Scientist: The target is a DUF4358 domain-containing protein from unclassified Lachnospiraceae: MRHSMRRRCTSLLLVLSLAATAFTGCSGKSKSVDAIRVGKAMQKEATTFPELKVITSKDKDADLNFTALCNYDYDRVESYYYAYAKDGSASEIAVISLKDASDASSLMSSLKDHVKTRQGTMQEYSPEQVDMVEAYLLKHQKNAVTLVIGPQNGIVEKVFEKEVKGE

The starting nanobody, numbered sequentially along its chain, is: QVQLQESGGGLVQAGGSLRLSCAASGSSLVIFISDWDRQAPGKQRELVATITFFGGAIYADSVKGRFTISRDNAKNTVYLQMNSLKPEDTAVYYCNARARTRKGSEYGYWGQGTQVTVSS

Predicted complex (target, then binder):
């Protein structure tokens, strides 16, 4: 059912009747997704990806580093994990946890612009990678969004789903 | 105010090398995409090389194998290493960049140009 905030599991409920102050009580809301933990799990299973360089929300200058991934207001971001190919090829794994899940659609729009830019540079630099870029994975679950460009994204997608669900 | 500062131009003999630098001044921006263009007297400006944050590079056919574009993200600086220079490489070289802020803004910037002269 619903809602969000928990309440001692409602322990307070036995007693039968409460008026309008539904006790949402206990801990209610889901914890924010830890994008770093989820991204690490995804990268561990991404065995066909080239060597990736990682930047995260815990790094020095994390807010400026985030601009490499997308043009978005960093104040809306709770955590992120961004792994991109050291050799400049198109393979990458990004996980972003938002402070407010309602921002997911605007973030996903900004990530689509990132994909367009990667596609455009691959058309010039390495046209054989364009199909892989066009087959990107972009998915939202809870407060988290993931973008994956790489070979056989399906395994990595399942890891994202599992790890976000276990948060 | 952000400005691009080009440096490294000058006079060099054919067969020689120069390294151009393009640095963004200002602490709140990251260069996302940068180009080097050049313009010889009486000619149209032409793209020489492009580099993205990820290190992918695109070169004009006339410079492939001789020029290398690179970047140092920590210094917010883009470089153009020019080897095996020819008199036809003589031009004013311009750096330009698209840079991003943490607030989701993107801006374009152009440098003033640096002269490269290759003597035969």

Colleague: The structures and the changes in binding all come from computational prediction, not measurement.

Scientist: What does Ser105Lys do in the binder's CDR3? The serine's backbone hydrogen-bonds to target Asn71.

Colleague: Predicted binding is about the same, so the starting design remains the incumbent. Lysine keeps the bond, presumably because it needs only the backbone.

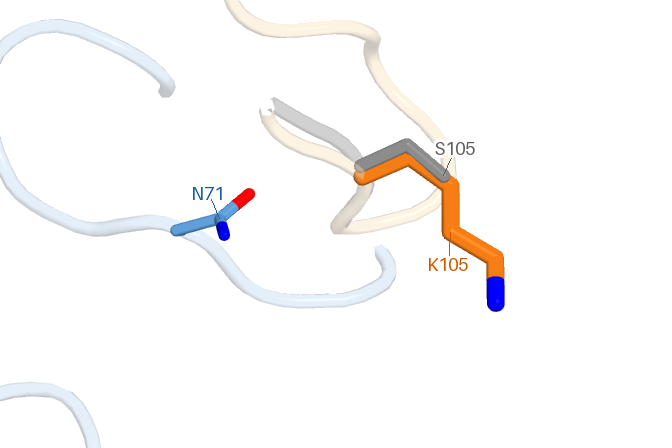
Ser105Lys beside target Asn71, with the old side chain gray, the new one orange and the target blue. Here and below, any dashes link polar atoms that lie close in one sampled model; the text counts only contacts that most of the models share.

Scientist: And Phe53Glu in CDR2? The ring rests against target Ala68 and Tyr84.

Colleague: That mutant is predicted to bind far worse, and cannot be placed reliably on the target. Putting a negative charge against a largely nonpolar patch is probably costly.

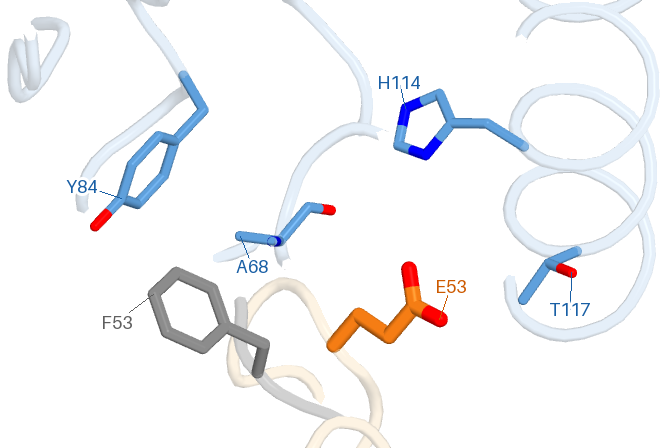
Phe53Glu laid onto the earlier pose, with target Ala68 and Tyr84.

Scientist: Binder Gly104 also bonds to target Asn71 through its backbone. What about Gly104Ala?

Colleague: Predicted binding hardly moves, and glycine stays. Alanine leans on Asn71 and the pose shifts. Binder Arg102 gains a salt bridge to target Asp61 while binder Lys103 loses one to target Asp73, so gains and losses may cancel.

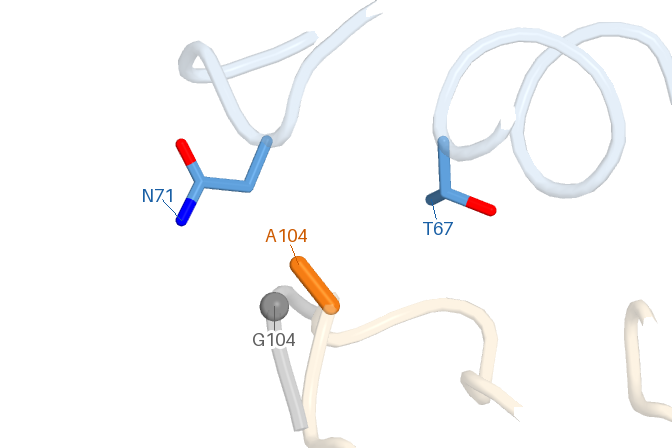
Gly104Ala near target Thr67 and Asn71, with the old binder laid onto the new pose.

Scientist: Back at the ring on target Ala68 and Tyr84, how does Phe53Tyr fare?

Colleague: It is predicted to bind better and becomes the incumbent. Tyrosine sits against target Ala68 and Asn65, hydrogen-bonding to the latter. The pose shifts, bringing binder Leu47 onto target Glu124 and Tyr125, and binder Thr50 onto Tyr125. Both the bond and the wider packing may contribute.

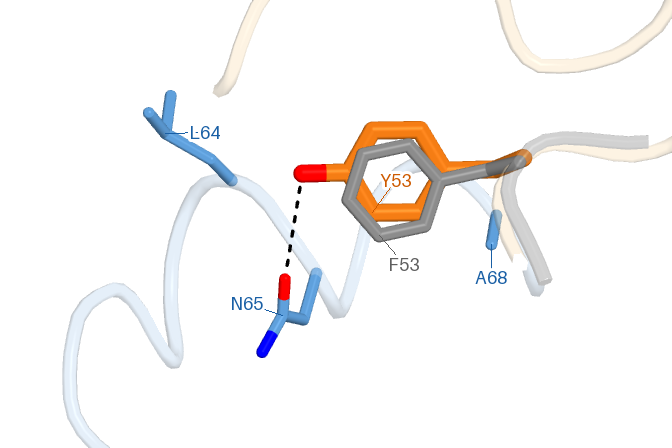
Phe53Tyr near target Asn65 and Ala68, with the old binder laid onto the new pose.

Scientist: What of Ala57Met, where the CDR2 alanine grazes target Asp87 and Gly88?

Colleague: It is predicted to bind worse and is dropped. Methionine finds no lasting partner, and binder Thr50, Tyr53 and Arg98 lose contacts, although CDR3 gains hydrogen bonds elsewhere. The bulk may disturb how CDR2 sits.

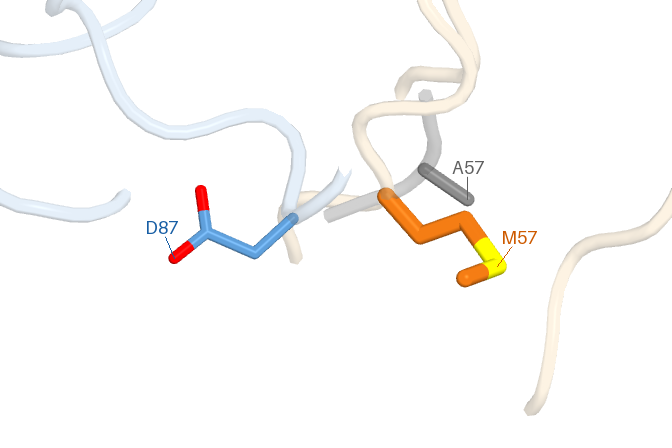
Ala57Met beside target Asp87.

Scientist: Next door, binder Ile58 contacts target Gly88 and Tyr125. Does Ile58Leu matter?

Colleague: The mutant is predicted to bind better and takes over as incumbent. Leucine retains only the Tyr125 contact. Its different branching may suit that ring, but the contacts alone don't explain the gain.

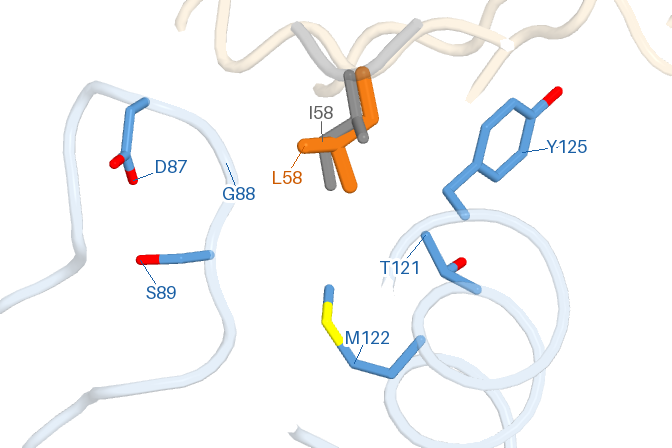
Ile58Leu with target Gly88, Met122 and Tyr125.

Scientist: And Arg102Lys? This CDR3 arginine forms salt bridges with target Asp63 and Asp75, and both packs and pairs backbones with target Tyr74.

Colleague: The prediction is essentially level, so arginine stays. Lysine keeps the Asp63 bridge and the backbone bond, suggesting that either positive side chain serves beside these acids.

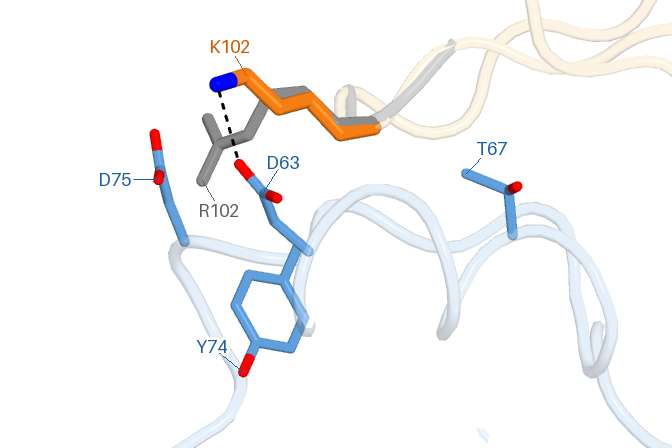
Arg102Lys with target Asp63, Tyr74 and Asp75.

Scientist: Thr52 in CDR2 just brushes target Arg118. What happens with Thr52Glu?

Colleague: It is predicted to bind about as well, and isn't kept. Glutamate forms a salt bridge with Arg118, but the cost of stripping water from both charges may offset their attraction.

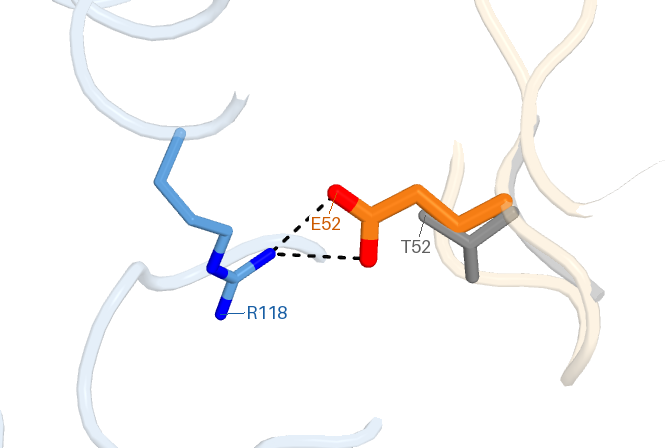
Thr52Glu beside target Arg118.

Scientist: How about Ile33Met in CDR1? The isoleucine lightly touches target Thr117 and Thr121.

Colleague: Predicted binding is worse, so isoleucine remains. Methionine only skims target Tyr125, and the pose shifts. Despite some new contacts, binder Leu47 leaves target Glu124 and Tyr125, and binder Tyr53 loses its bond to target Asn65. Isoleucine may help position the binder.

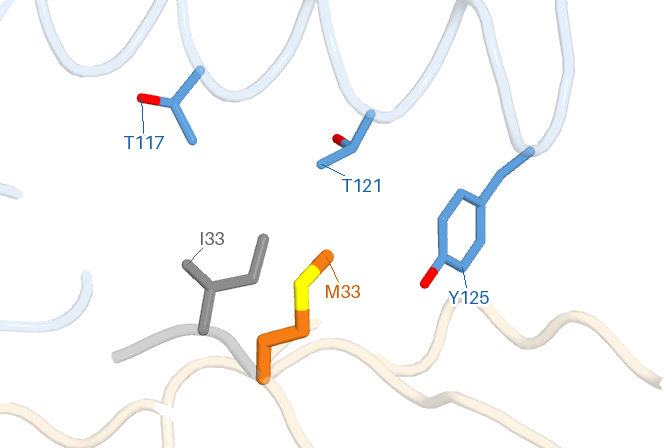
Ile33Met with target Thr117, Thr121 and Tyr125.

Scientist: Suppose Arg98Ser and Arg102His come together in CDR3. Arg98 hydrogen-bonds to target Thr117, while Arg102 bridges target Asp63 and Asp75.

Colleague: The pair is predicted to bind far worse and is discarded. Serine makes no stable contact, and histidine touches Asp63 without either salt bridge. Losing positive charge is a plausible cause, but I can't assign the damage to either mutation alone.

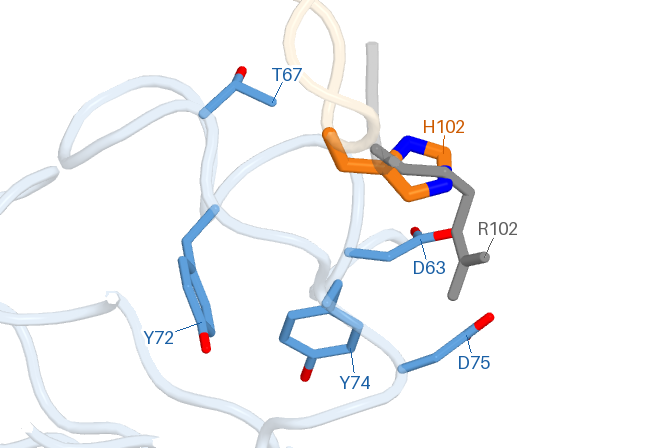
Arg102His with target Asp63, Tyr74 and Asp75.

Scientist: What does Tyr53Arg do to the tyrosine's hold on target Asn65 and Ala68?

Colleague: Modelled binding is similar, and tyrosine stays. Arginine also hydrogen-bonds to Asn65 and lies along target Leu64 and Ala68. Its hydrocarbon stem and polar tip seem to cover the same roles.

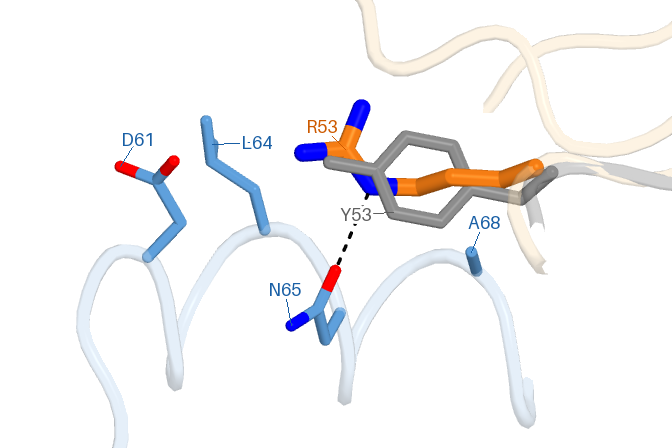
Tyr53Arg with target Leu64, Asn65 and Ala68.

Scientist: And Phe54Arg with Arg100His? Phe54 in CDR2 nestles against target Ile55, Ala68 and Tyr84. Arg100 in CDR3 bonds to the backbone of target Thr67 and contacts Cys70 and Asn71 there.

Colleague: This mutant is predicted to bind far worse, leaving the incumbent in place. No trustworthy pose emerges. Charge in a hydrophobic patch could be responsible, as could histidine's shorter reach, or both.

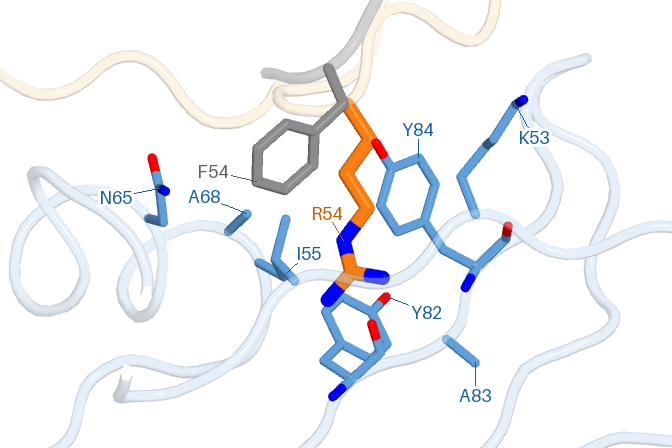
Phe54Arg laid onto the earlier pose, with target Ile55, Ala68 and Tyr84.

Scientist: What about Gly56Val with Ser105Lys? Gly56 in CDR2 skirts the target's Lys86 to Gly88 loop, and Ser105 now has no consistent partner.

Colleague: The mutant is predicted to bind better, and both mutations enter the incumbent. Valine meets target Tyr84, while lysine stays free. Binder Val30 and Phe32 gain contact with target Ala68, and binder Phe54 with target Leu69. Improved seating around valine is plausible, since Ser105Lys alone is neutral, though that comparison uses the starting design.

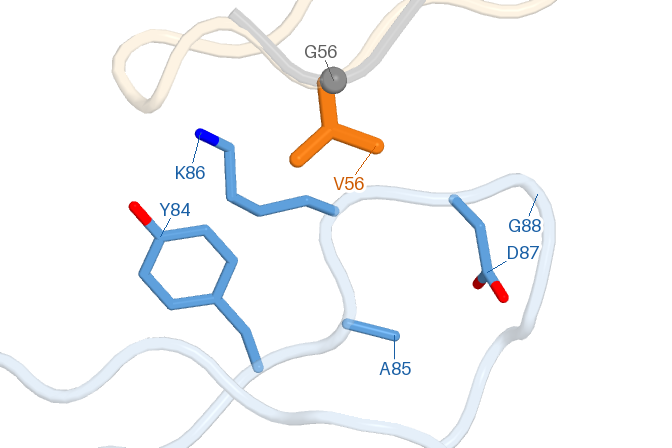
Gly56Val with target Tyr84 through Gly88.

Scientist: How do Tyr53His and Tyr59Gln do together? In CDR2, Tyr53 lies against target Asn65 and Ala68, and Tyr59 just reaches target Tyr125.

Colleague: There is little predicted difference, and neither is kept. Histidine contacts target Leu64 and Ala68 and bonds to Asn65, apparently filling tyrosine's role. Glutamine still grazes Tyr125.

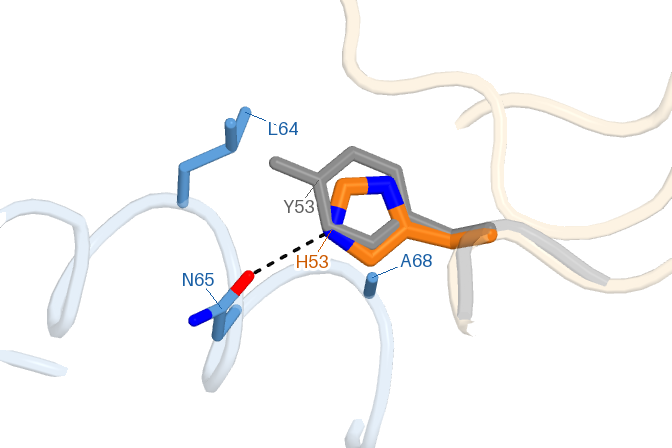
Tyr53His with target Leu64, Asn65 and Ala68.

Scientist: With binder Val56 resting on target Tyr84, what does Val56Ile give?

Colleague: It is predicted to bind worse, so valine stays. Isoleucine reaches target Lys86 as well as Tyr84, but binder Val30 and Phe32 lose target Ala68, and binder Phe54 loses target Leu69. The larger side chain may lever them off that helix.

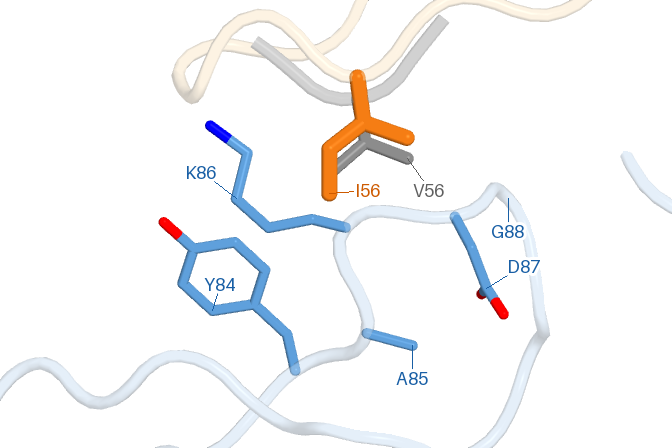
Val56Ile with target Tyr84 through Gly88.

Scientist: And Arg100His alone? The arginine now bonds to the backbones of target Thr67 and Ala68, and lies against target Thr67, Cys70 and Asn71.

Colleague: Predicted binding is far worse, and arginine is retained. Histidine keeps only the Asn71 contact, and binder Val30 and Phe54 lose packing too. It is probably too short to reach those backbone oxygens. This mutation could also account for the earlier result with Phe54Arg, whose own effect remains unknown.

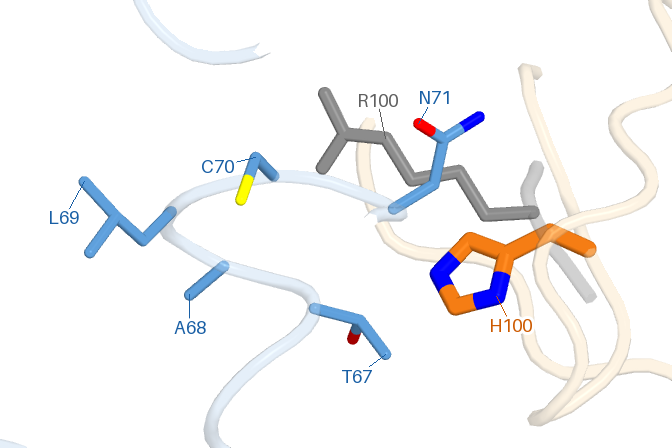
Arg100His with target Thr67 through Asn71.

Scientist: What if Val56Ser replaces the valine against target Tyr84?

Colleague: It is predicted to bind about equally well, so the incumbent stands. Serine hydrogen-bonds to the backbone of target Ala85, which may make up for the lost packing.

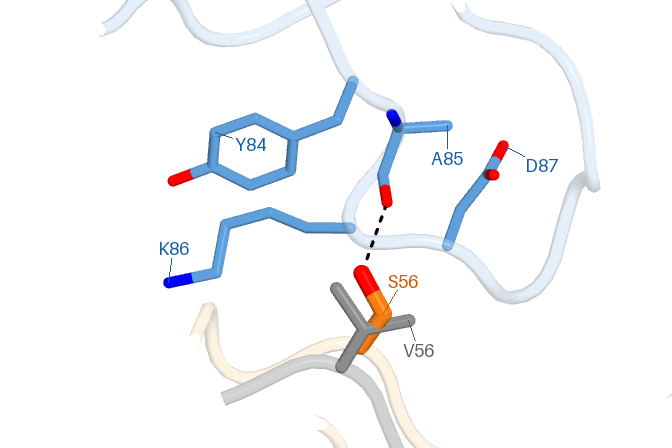
Val56Ser with target Tyr84 and Ala85.

Scientist: And Tyr59Leu, given the tyrosine's glancing contact with target Tyr125?

Colleague: That mutant is predicted to bind worse and is set aside. Leucine has no steady partner, and binder Glu106 loses its hydrogen bond and packing with target Asn71. The effect looks indirect, and the local contacts don't explain it.

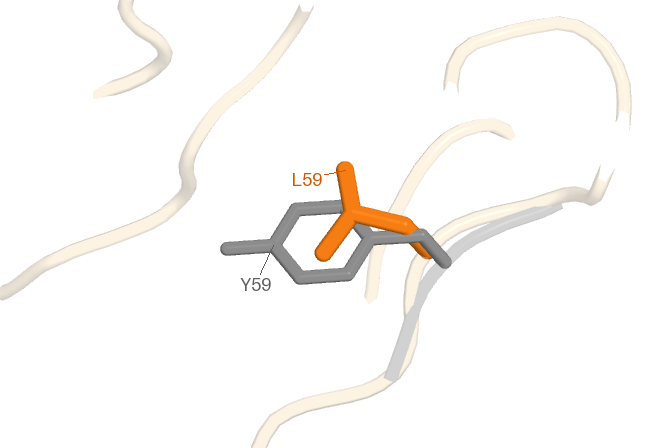
Tyr59Leu, with the old binder laid onto the new pose and no target residue close enough to draw.

Scientist: Which design comes out best overall?

Colleague: The incumbent carrying Phe53Tyr, Gly56Val, Ile58Leu and Ser105Lys is predicted to bind far better than the start, with a confidently modelled interface. Its sequence is: QVQLQESGGGLVQAGGSLRLSCAASGSSLVIFISDWDRQAPGKQRELVATITYFGVALYADSVKGRFTISRDNAKNTVYLQMNSLKPEDTAVYYCNARARTRKGKEYGYWGQGTQVTVSS

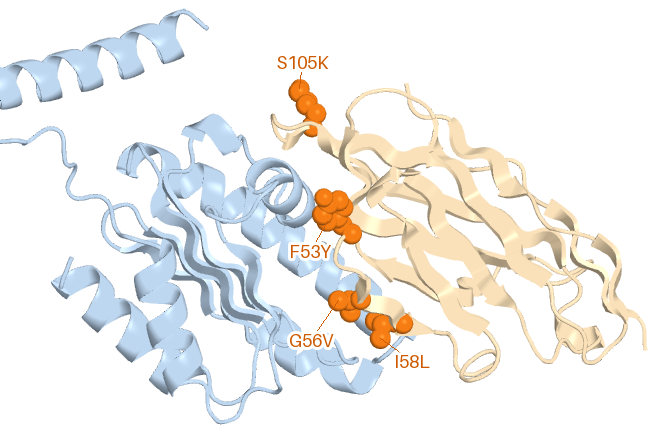
The final complex, with the target pale blue, the binder pale orange and the side chains that differ from the start as orange spheres.

Scientist: So what does this target want from a binder?

Colleague: The predictions favor close packing by CDR2 and a polar grip by CDR3. Binder Phe54 sits among target Ile55, Ala68, Leu69, Tyr82 and Tyr84. Binder position 53 suits a side chain that covers Ala68 and offers a polar group to target Asn65, as tyrosine and arginine do. Position 56 suits something small, such as valine or serine, and position 58 prefers leucine to isoleucine, joining binder Leu47 and Thr50 around target Tyr125.

In CDR3, the predictions favor arginine at 100 to reach the target's backbone. Arginine or lysine at 102, alongside binder Lys103, complements the target's acidic patch of Asp63, Asp73 and Asp75, while binder Arg98 bonds to target Thr117.

They argue against glutamate at binder position 53, isoleucine at 56, histidine at 100, and removing the charges at 98 and 102 together. Even lightly engaged positions deserve care, since methionine at 33 or 57 and leucine at 59 each weaken predicted binding.